# Nanobody mutations against a bacterial nucleotidyltransferase domain-containing protein

The target is a bacterial nucleotidyltransferase domain-containing protein: MLDKETVVKLAERYALEVVKMLNPQAVVLFGSYAKGTAKVDSDIDIAVILNDFTGDYLEIYKQLYRLRRNISADIEPVLLDSSRDDSGFVAEVLKTGQILGTHSN

The starting nanobody, numbered sequentially along its chain: QVQLVESGGGLVQPGGSLRLSCAASGFTFSIRPMIWVRQAPGKGPEWIAYIQYDGTSYRDDSTKGRFTISRDNAKNTLYLQMTSLKPEDTALYYCAREIDDDGDFGYRGPGTQVTVSS

The predicted pose of the binder on its target:
Amino acid sequence: MLDKETVVKLAERYALEVVKMLNPQAVVLFGSYAKGTAKVDSDIDIAVILNDFTGDYLEIYKQLYRLRRNISADIEPVLLDSSRDDSGFVAEVLKTGQILGTHSN
Amino acid sequence: QVQLVESGGGLVQPGGSLRLSCAASGFTFSIRPMIWVRQAPGKGPEWIAYIQYDGTSYRDDSTKGRFTISRDNAKNTLYLQMTSLKPEDTALYYCAREIDDDGDFGYRGPGTQVTVSS
């Protein structure tokens, strides 16, 4: 299992790069590391939350995976849209996750 | 130990239909976006369709709406419904969990062959 302080530092570095690239509504650490249930092979799950995105989802995903190359291969980005939250998953991530970054004005 | 195993391919006549399946294990399928990709002999990989965790999907215009991606999060299974198949749809079809800008797909299956004979 990765050290908690190391995981948060990696996630914060990733969030800074995502904010520069997309200026998303929020970047949130969620999943097992956020809940304190991580195991040796757990992913670092990071939600990148947009609002009413109308661009090319696949192209943004490519960029999100490219960004992790210089930080950690354990980072697994999940691109979400708060305007399309029929399942309630975005709301749950915002409620229970650790906010790493928010939209800068 | 991420595993993705495709099935449902085969030989089909032009105009026919097939439903491909991708069984997933070793990760939390219900929160991951998933992709169908195909690769014809002598050509590079071509993404076909992308689906979000909640079933919202996007398709490449090249299939002209003939292919529909779907998922069943309770069964950890991804689907591709193909209709009005054409000889140019002949390819190895595989599912993937990620795509990068180098054209590589991380965490992908071995694929299932679809052959449309004319």

All structures and binding effects described here are predicted by computation, not measured.

## Round 1

Q: How does the starting nanobody fare with D54L/Y58V/R97I, in its CDR2 and CDR3 loops?

A: It is less likely to bind, by the model, so the start remains the working design. Originally, binder R97 forms salt bridges with target D43 and E76, Y58 rests on target Y57 and hydrogen-bonds to R84, and D54 grazes the surface. Aliphatic replacements cannot make those polar bonds, but the mutant has no reliable predicted placement, and no single mutation can be blamed.

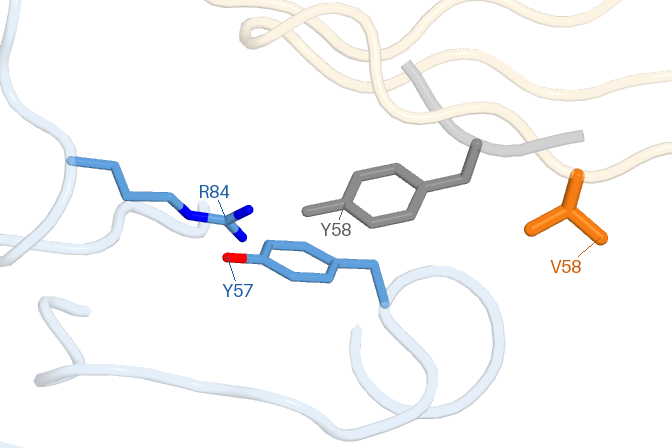
Y58V near target Y57 and R84, with the old side chain gray, the new one orange and target residues blue. The close-ups each come from a single predicted structure, whose polar contacts are dashed; a bond that most other predictions lack is treated as absent in the text.

## Round 2

Q: What does I99T do in CDR3?

A: The model rates binding less likely. Binder I99 lies against target L58 and K62. The mutant cannot be placed confidently, but polar threonine may suit this hydrocarbon contact poorly.

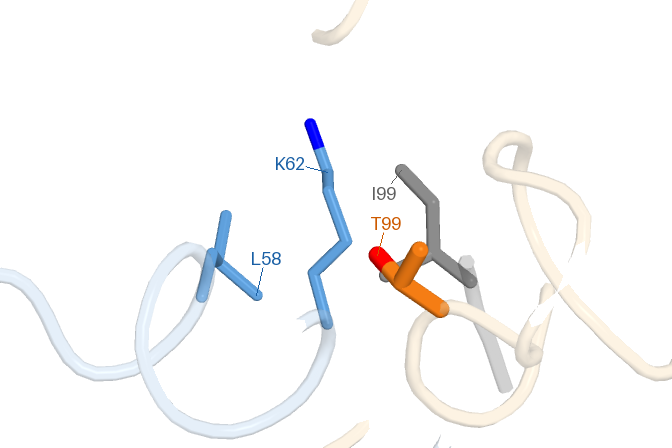
I99T beside target L58 and K62.

## Round 3

Q: What follows from I31L/R32M in CDR1?

A: Predicted binding becomes less likely. Binder I31 nestles against target F30 and F89, while R32 pairs with target D45 and touches E76. Losing the positive charge is a plausible cause, though the new contacts are uncertain and leucine could contribute.

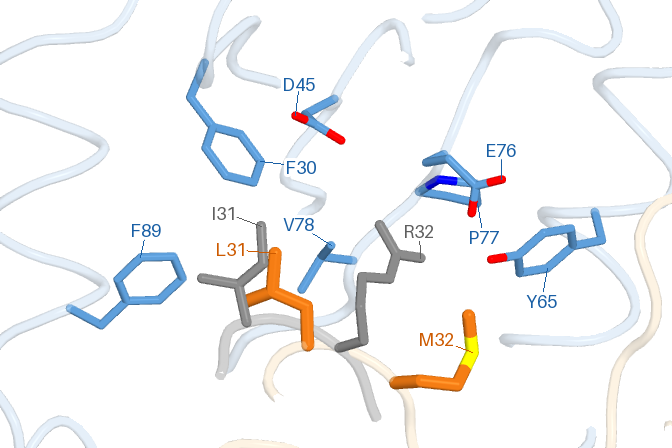
I31L/R32M among target F30, D45, E76 and F89.

## Round 4

Q: How does Y50R/Y53H/D101Y, spanning CDR2 and CDR3, compare?

A: This variant is far less likely to bind, by the model. Binder Y50 covers target Y57, L58 and Y61, Y53 meets target L80 and F89, and D101 pairs with target R66 and R69. No dependable arrangement emerges; disturbing hydrophobic patches and salt bridges together may explain the drop.

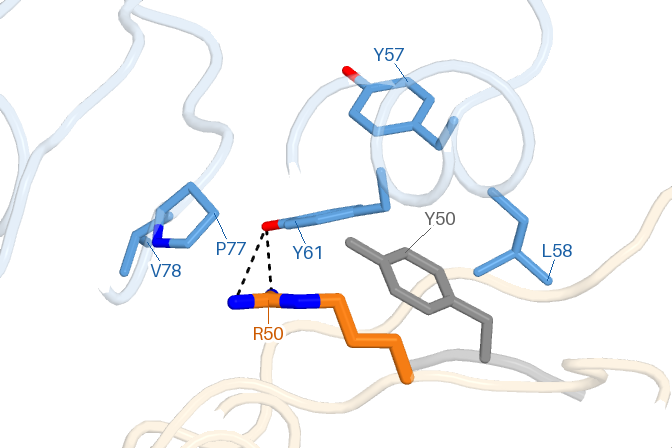
Y50R near target Y57, L58 and Y61.

## Round 5

Q: What happens with R32S/Y53F/Y58L in CDR1 and CDR2?

A: The model finds it less likely to bind. Its placement is unresolved, but serine cannot keep the salt bridge to target D45, nor leucine the hydrogen bond to target R84. The effect of removing binder Y53's hydroxyl cannot be separated from these losses.

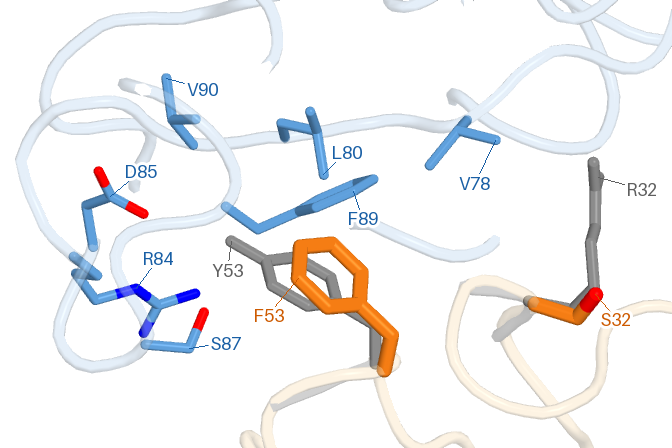
R32S/Y53F laid onto the earlier pose, near target V78, L80 and F89.

## Round 6

Q: And R32V alone?

A: Binding is less likely, by the model, with no trustworthy geometry. This isolates binder R32 and suggests that its long, positive side chain matters beside the target's acidic D45 and E76.

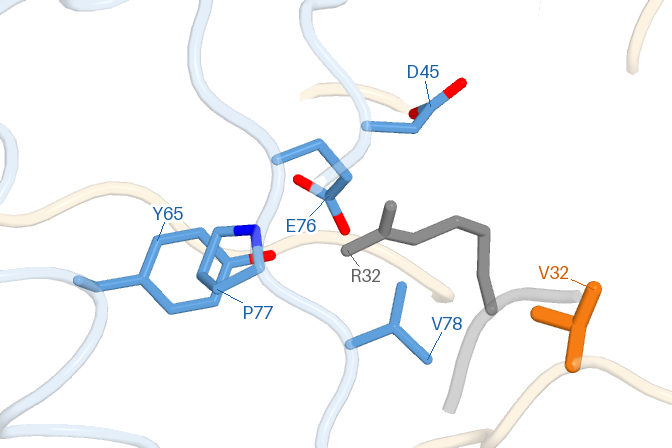
R32V near target D45 and E76.

## Round 7

Q: Where does I99V leave the design?

A: It is about as likely to bind, by the model, and the working design stands. Valine keeps isoleucine's contacts with target L58 and K62. Since threonine is similar in size to valine, polarity probably explains round 2.

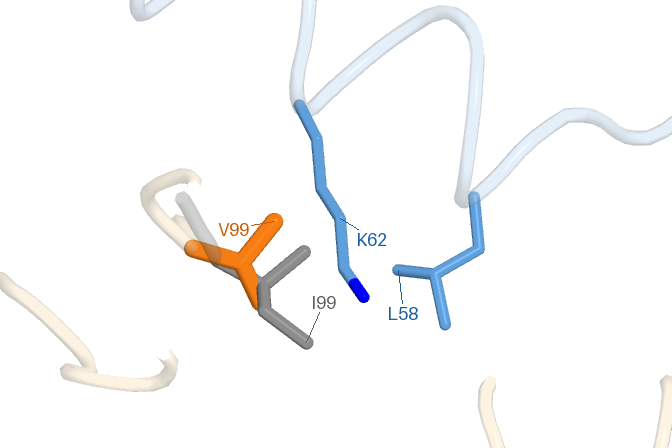
I99V beside target L58 and K62.

## Round 8

Q: What comes of R32W/Y53F/D54G?

A: The model judges binding less likely and cannot settle on a placement. Tryptophan supplies bulk but no charge for target D45, consistent with the other replacements of binder R32. The CDR2 mutations may also contribute, since glycine can loosen a loop.

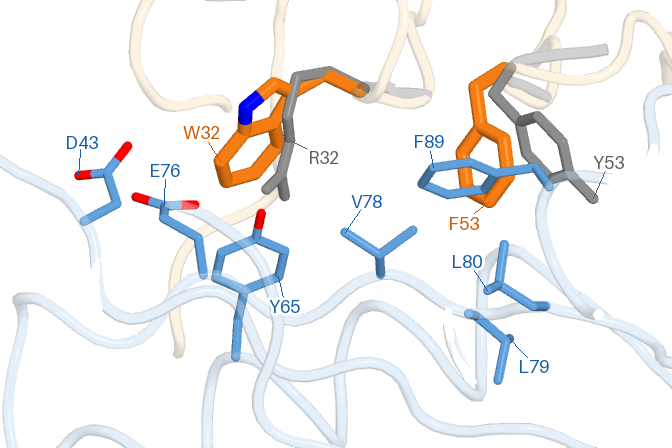
R32W/Y53F laid onto the earlier pose, near target D43, E76, L80 and F89.

## Round 9

Q: How does Y107H, at the end of CDR3, fare?

A: The predicted chance of binding hardly moves, and the mutation is not kept. Binder Y107 only brushes target E76 and histidine makes no lasting contact, suggesting a peripheral position.

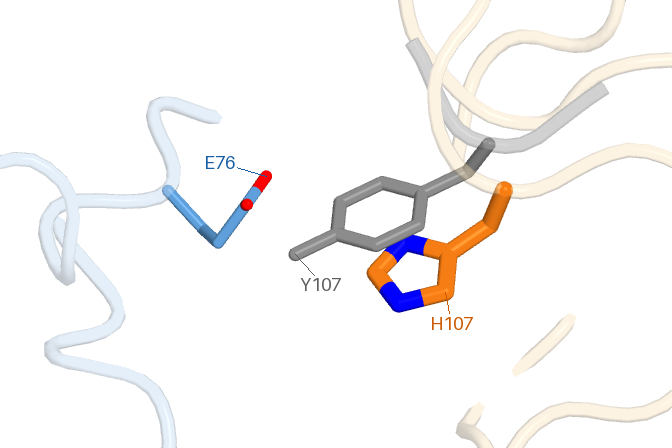
Y107H near target E76.

## Round 10

Q: What is the effect of Y50V/Y53V/Y58L in CDR2?

A: The nanobody is less likely to bind, by the model. Together these tyrosines cover target Y57, L58, Y61, L80 and F89. Smaller side chains probably cover less despite being hydrophobic, although the mutant's contacts remain unknown.

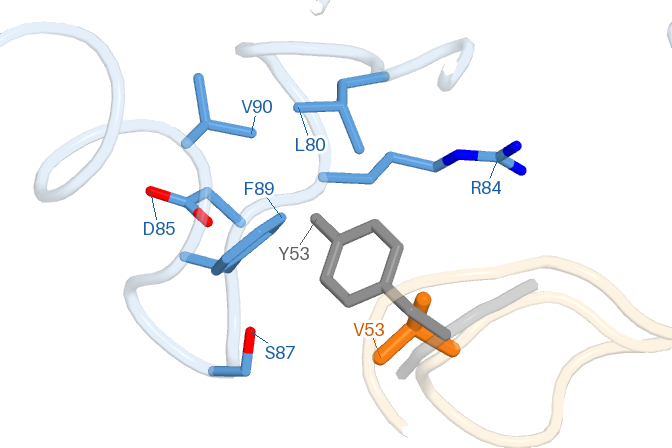
Y53V laid onto the earlier pose, near target L80 and F89.

## Round 11

Q: What does I31W do in CDR1?

A: The model considers binding about equally likely, so isoleucine stays. Tryptophan meets the same target residues, F30 and F89, while binder Y50 loses contact with target Y61. The extra bulk seems tolerated without benefit.

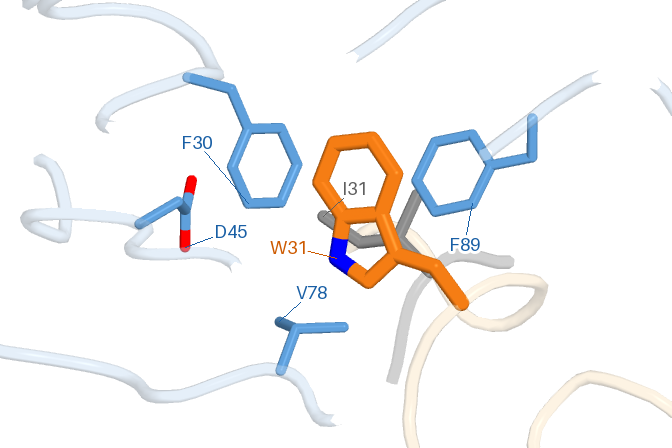
I31W beside target F30 and F89.

## Round 12

Q: How does E98V in CDR3 compare?

A: It is about as likely to bind, by the model, and is not adopted. Binder E98 touches target Y65 and pairs with R68, but sits near the target's negative E76. Valine touches target Y61 instead. Lost attraction and relieved repulsion may roughly cancel.

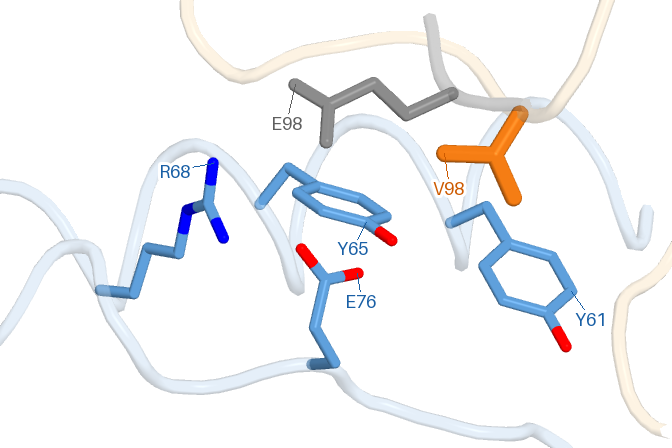
E98V among target Y61, Y65, R68 and E76.

## Round 13

Q: What follows from P33A in CDR1?

A: The modelled likelihood of binding is essentially unchanged, and proline stays. Both small side chains touch target Y61, so proline's rigid ring appears dispensable.

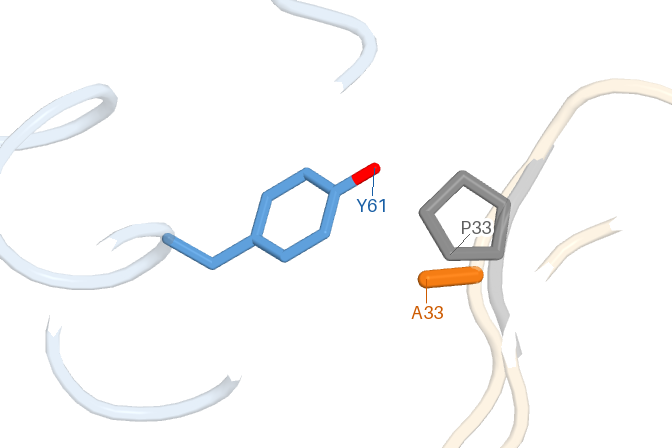
P33A beside target Y61.

## Round 14

Q: What happens with Y50W/Y58K in CDR2?

A: The variant is more likely to bind, by the model, and becomes the working design. Binder W50 presents a larger ring system to the same target Y57, L58 and Y61. Binder K58 trades tyrosine's contacts with target Y57 and R84 for a salt bridge to D56 and contact with L58. Either mutation, or both, could be responsible.

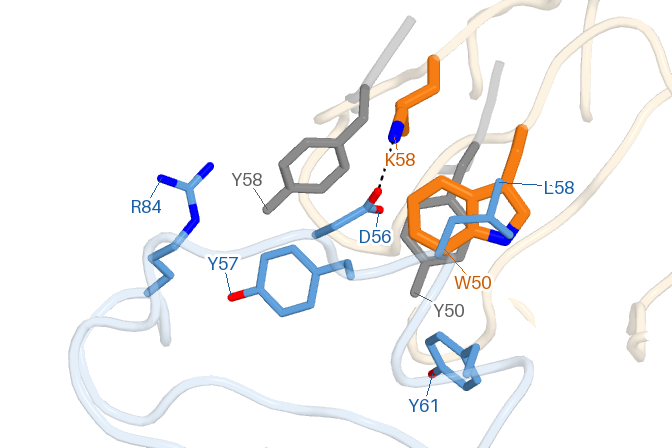
Y50W/Y58K among target D56, Y57, L58, Y61 and R84.

## Round 15

Q: On this background, what does E98R do?

A: The model rates binding more likely, and E98R joins the working design. Arginine still leans on target Y65, though without glutamate's hydrogen bond. It now pairs with target E76 while facing the like charge of R68. Since valine made little difference earlier, the gain may come from pairing with E76 rather than simply removing the acid.

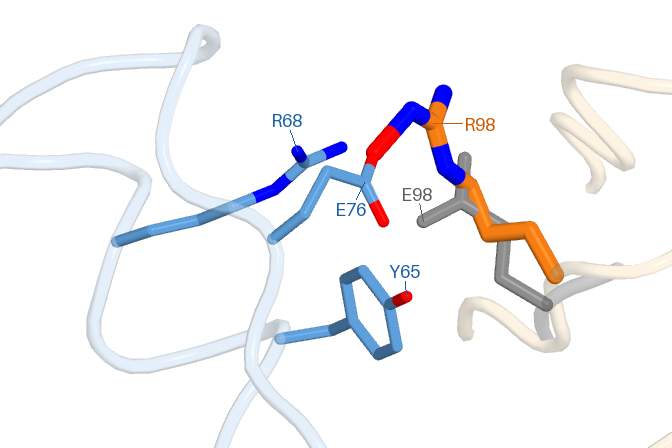
E98R among target Y65, R68 and E76.

## Round 16

Q: How does I99V fare next to binder R98?

A: Binding is about as likely as before, by the model, so I99 remains. Isoleucine here contacts target L58, whereas valine only skims target Y65. The contacts do not explain why that loss is tolerated.

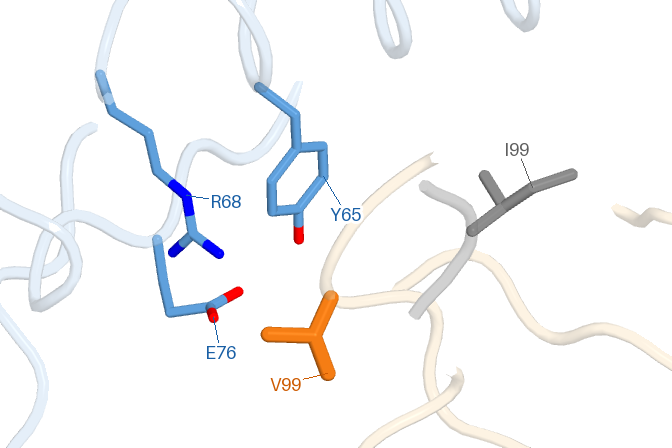
I99V near target Y65, R68 and E76, with the old binder laid onto the new pose.

## Round 17

Q: What comes of P33F/T56I/R98F, one mutation in each CDR?

A: The result is far more likely to bind, by the model, and becomes the working design. Binder F33 extends proline's contact with target Y61 to Y57 and L58. Binder I56 keeps target Y57 and adds R84. Binder F98 gives up the salt bridge to target E76 and lies along L58, Y61, K62 and Y65.

The nanobody also shifts. Its R32 gains a salt bridge to target D43, W47 meets target L58, and Y53 meets target F89. Meanwhile binder I31 leaves target V78, W50 leaves target Y61, and Y53 loses a hydrogen bond to the target's D81 backbone. Fuller hydrophobic coverage of the helix plausibly explains the gain, but no mutation is tested alone.

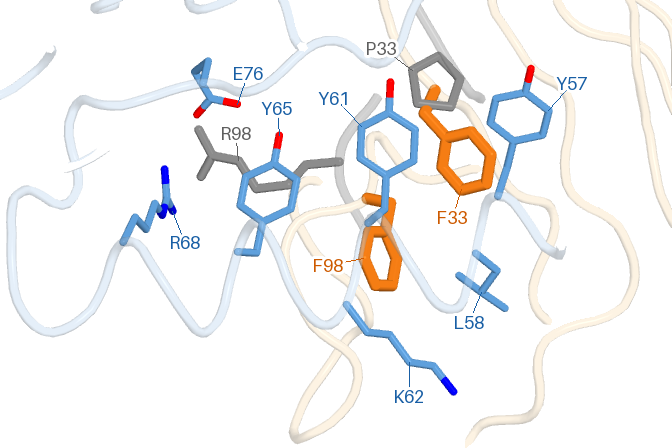
P33F/R98F against target Y57, L58, Y61, K62 and Y65.

## Round 18

Q: How does Y53R/R97N/D101G, in CDR2 and CDR3, compare?

A: By the model it is less likely to bind, and it is set aside. Binder R53 keeps target F89 but loses L80. Binder N97 replaces salt bridges to target D43 and E76 with a hydrogen bond to E76, and G101 loses the bridge to target R66, only grazing K62. Binder I99 also leaves target Y65. New contacts from binder R32, D102 and Y107 to target E76, R66 and D43, respectively, apparently fail to compensate.

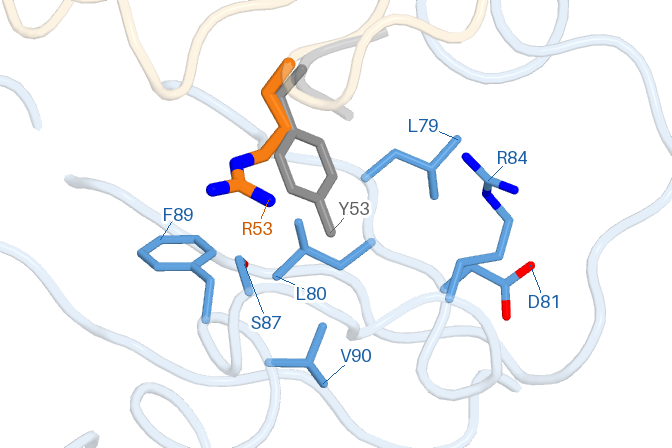
Y53R near target L80 and F89.

## What this target wants

The best design comes from round 17, carries P33F/Y50W/T56I/Y58K/E98F, and is far more likely to bind than the start, by the model: QVQLVESGGGLVQPGGSLRLSCAASGFTFSIRFMIWVRQAPGKGPEWIAWIQYDGISKRDDSTKGRFTISRDNAKNTLYLQMTSLKPEDTALYYCARFIDDDGDFGYRGPGTQVTVSS

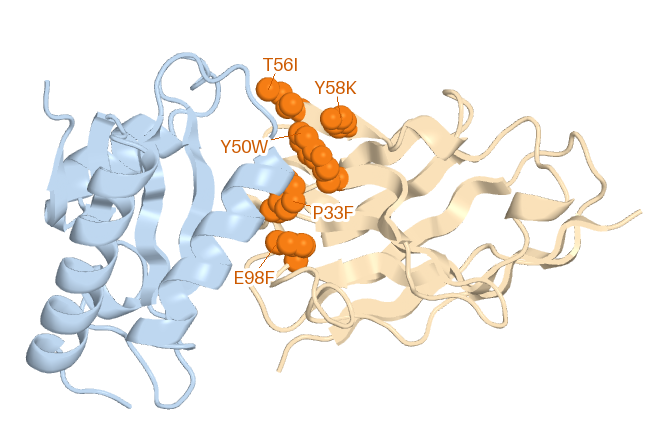
The final complex, with the target pale blue, the binder pale orange and side chains differing from the start as orange spheres.

The predictions favor broad hydrophobic coverage of the target helix bearing Y57, L58, Y61 and Y65. Binder aromatics F33, W50 and F98 provide it alongside I56 and framework W47, although their individual contributions are unresolved. Binder I31 and Y53 cover a second patch, at target F30, L80 and F89.

Around these patches, the predictions favor complementary charges: binder R32 and R97 facing target D43, D45 and E76, binder K58 facing target D56, and binder D54 and D101 facing target R84 and R66.

They argue against replacing binder R32 with a neutral residue or putting polar threonine at 99. Less directly, combined mutations argue against shrinking the aromatics at 50 and 53 or removing the charges at 97 and 101.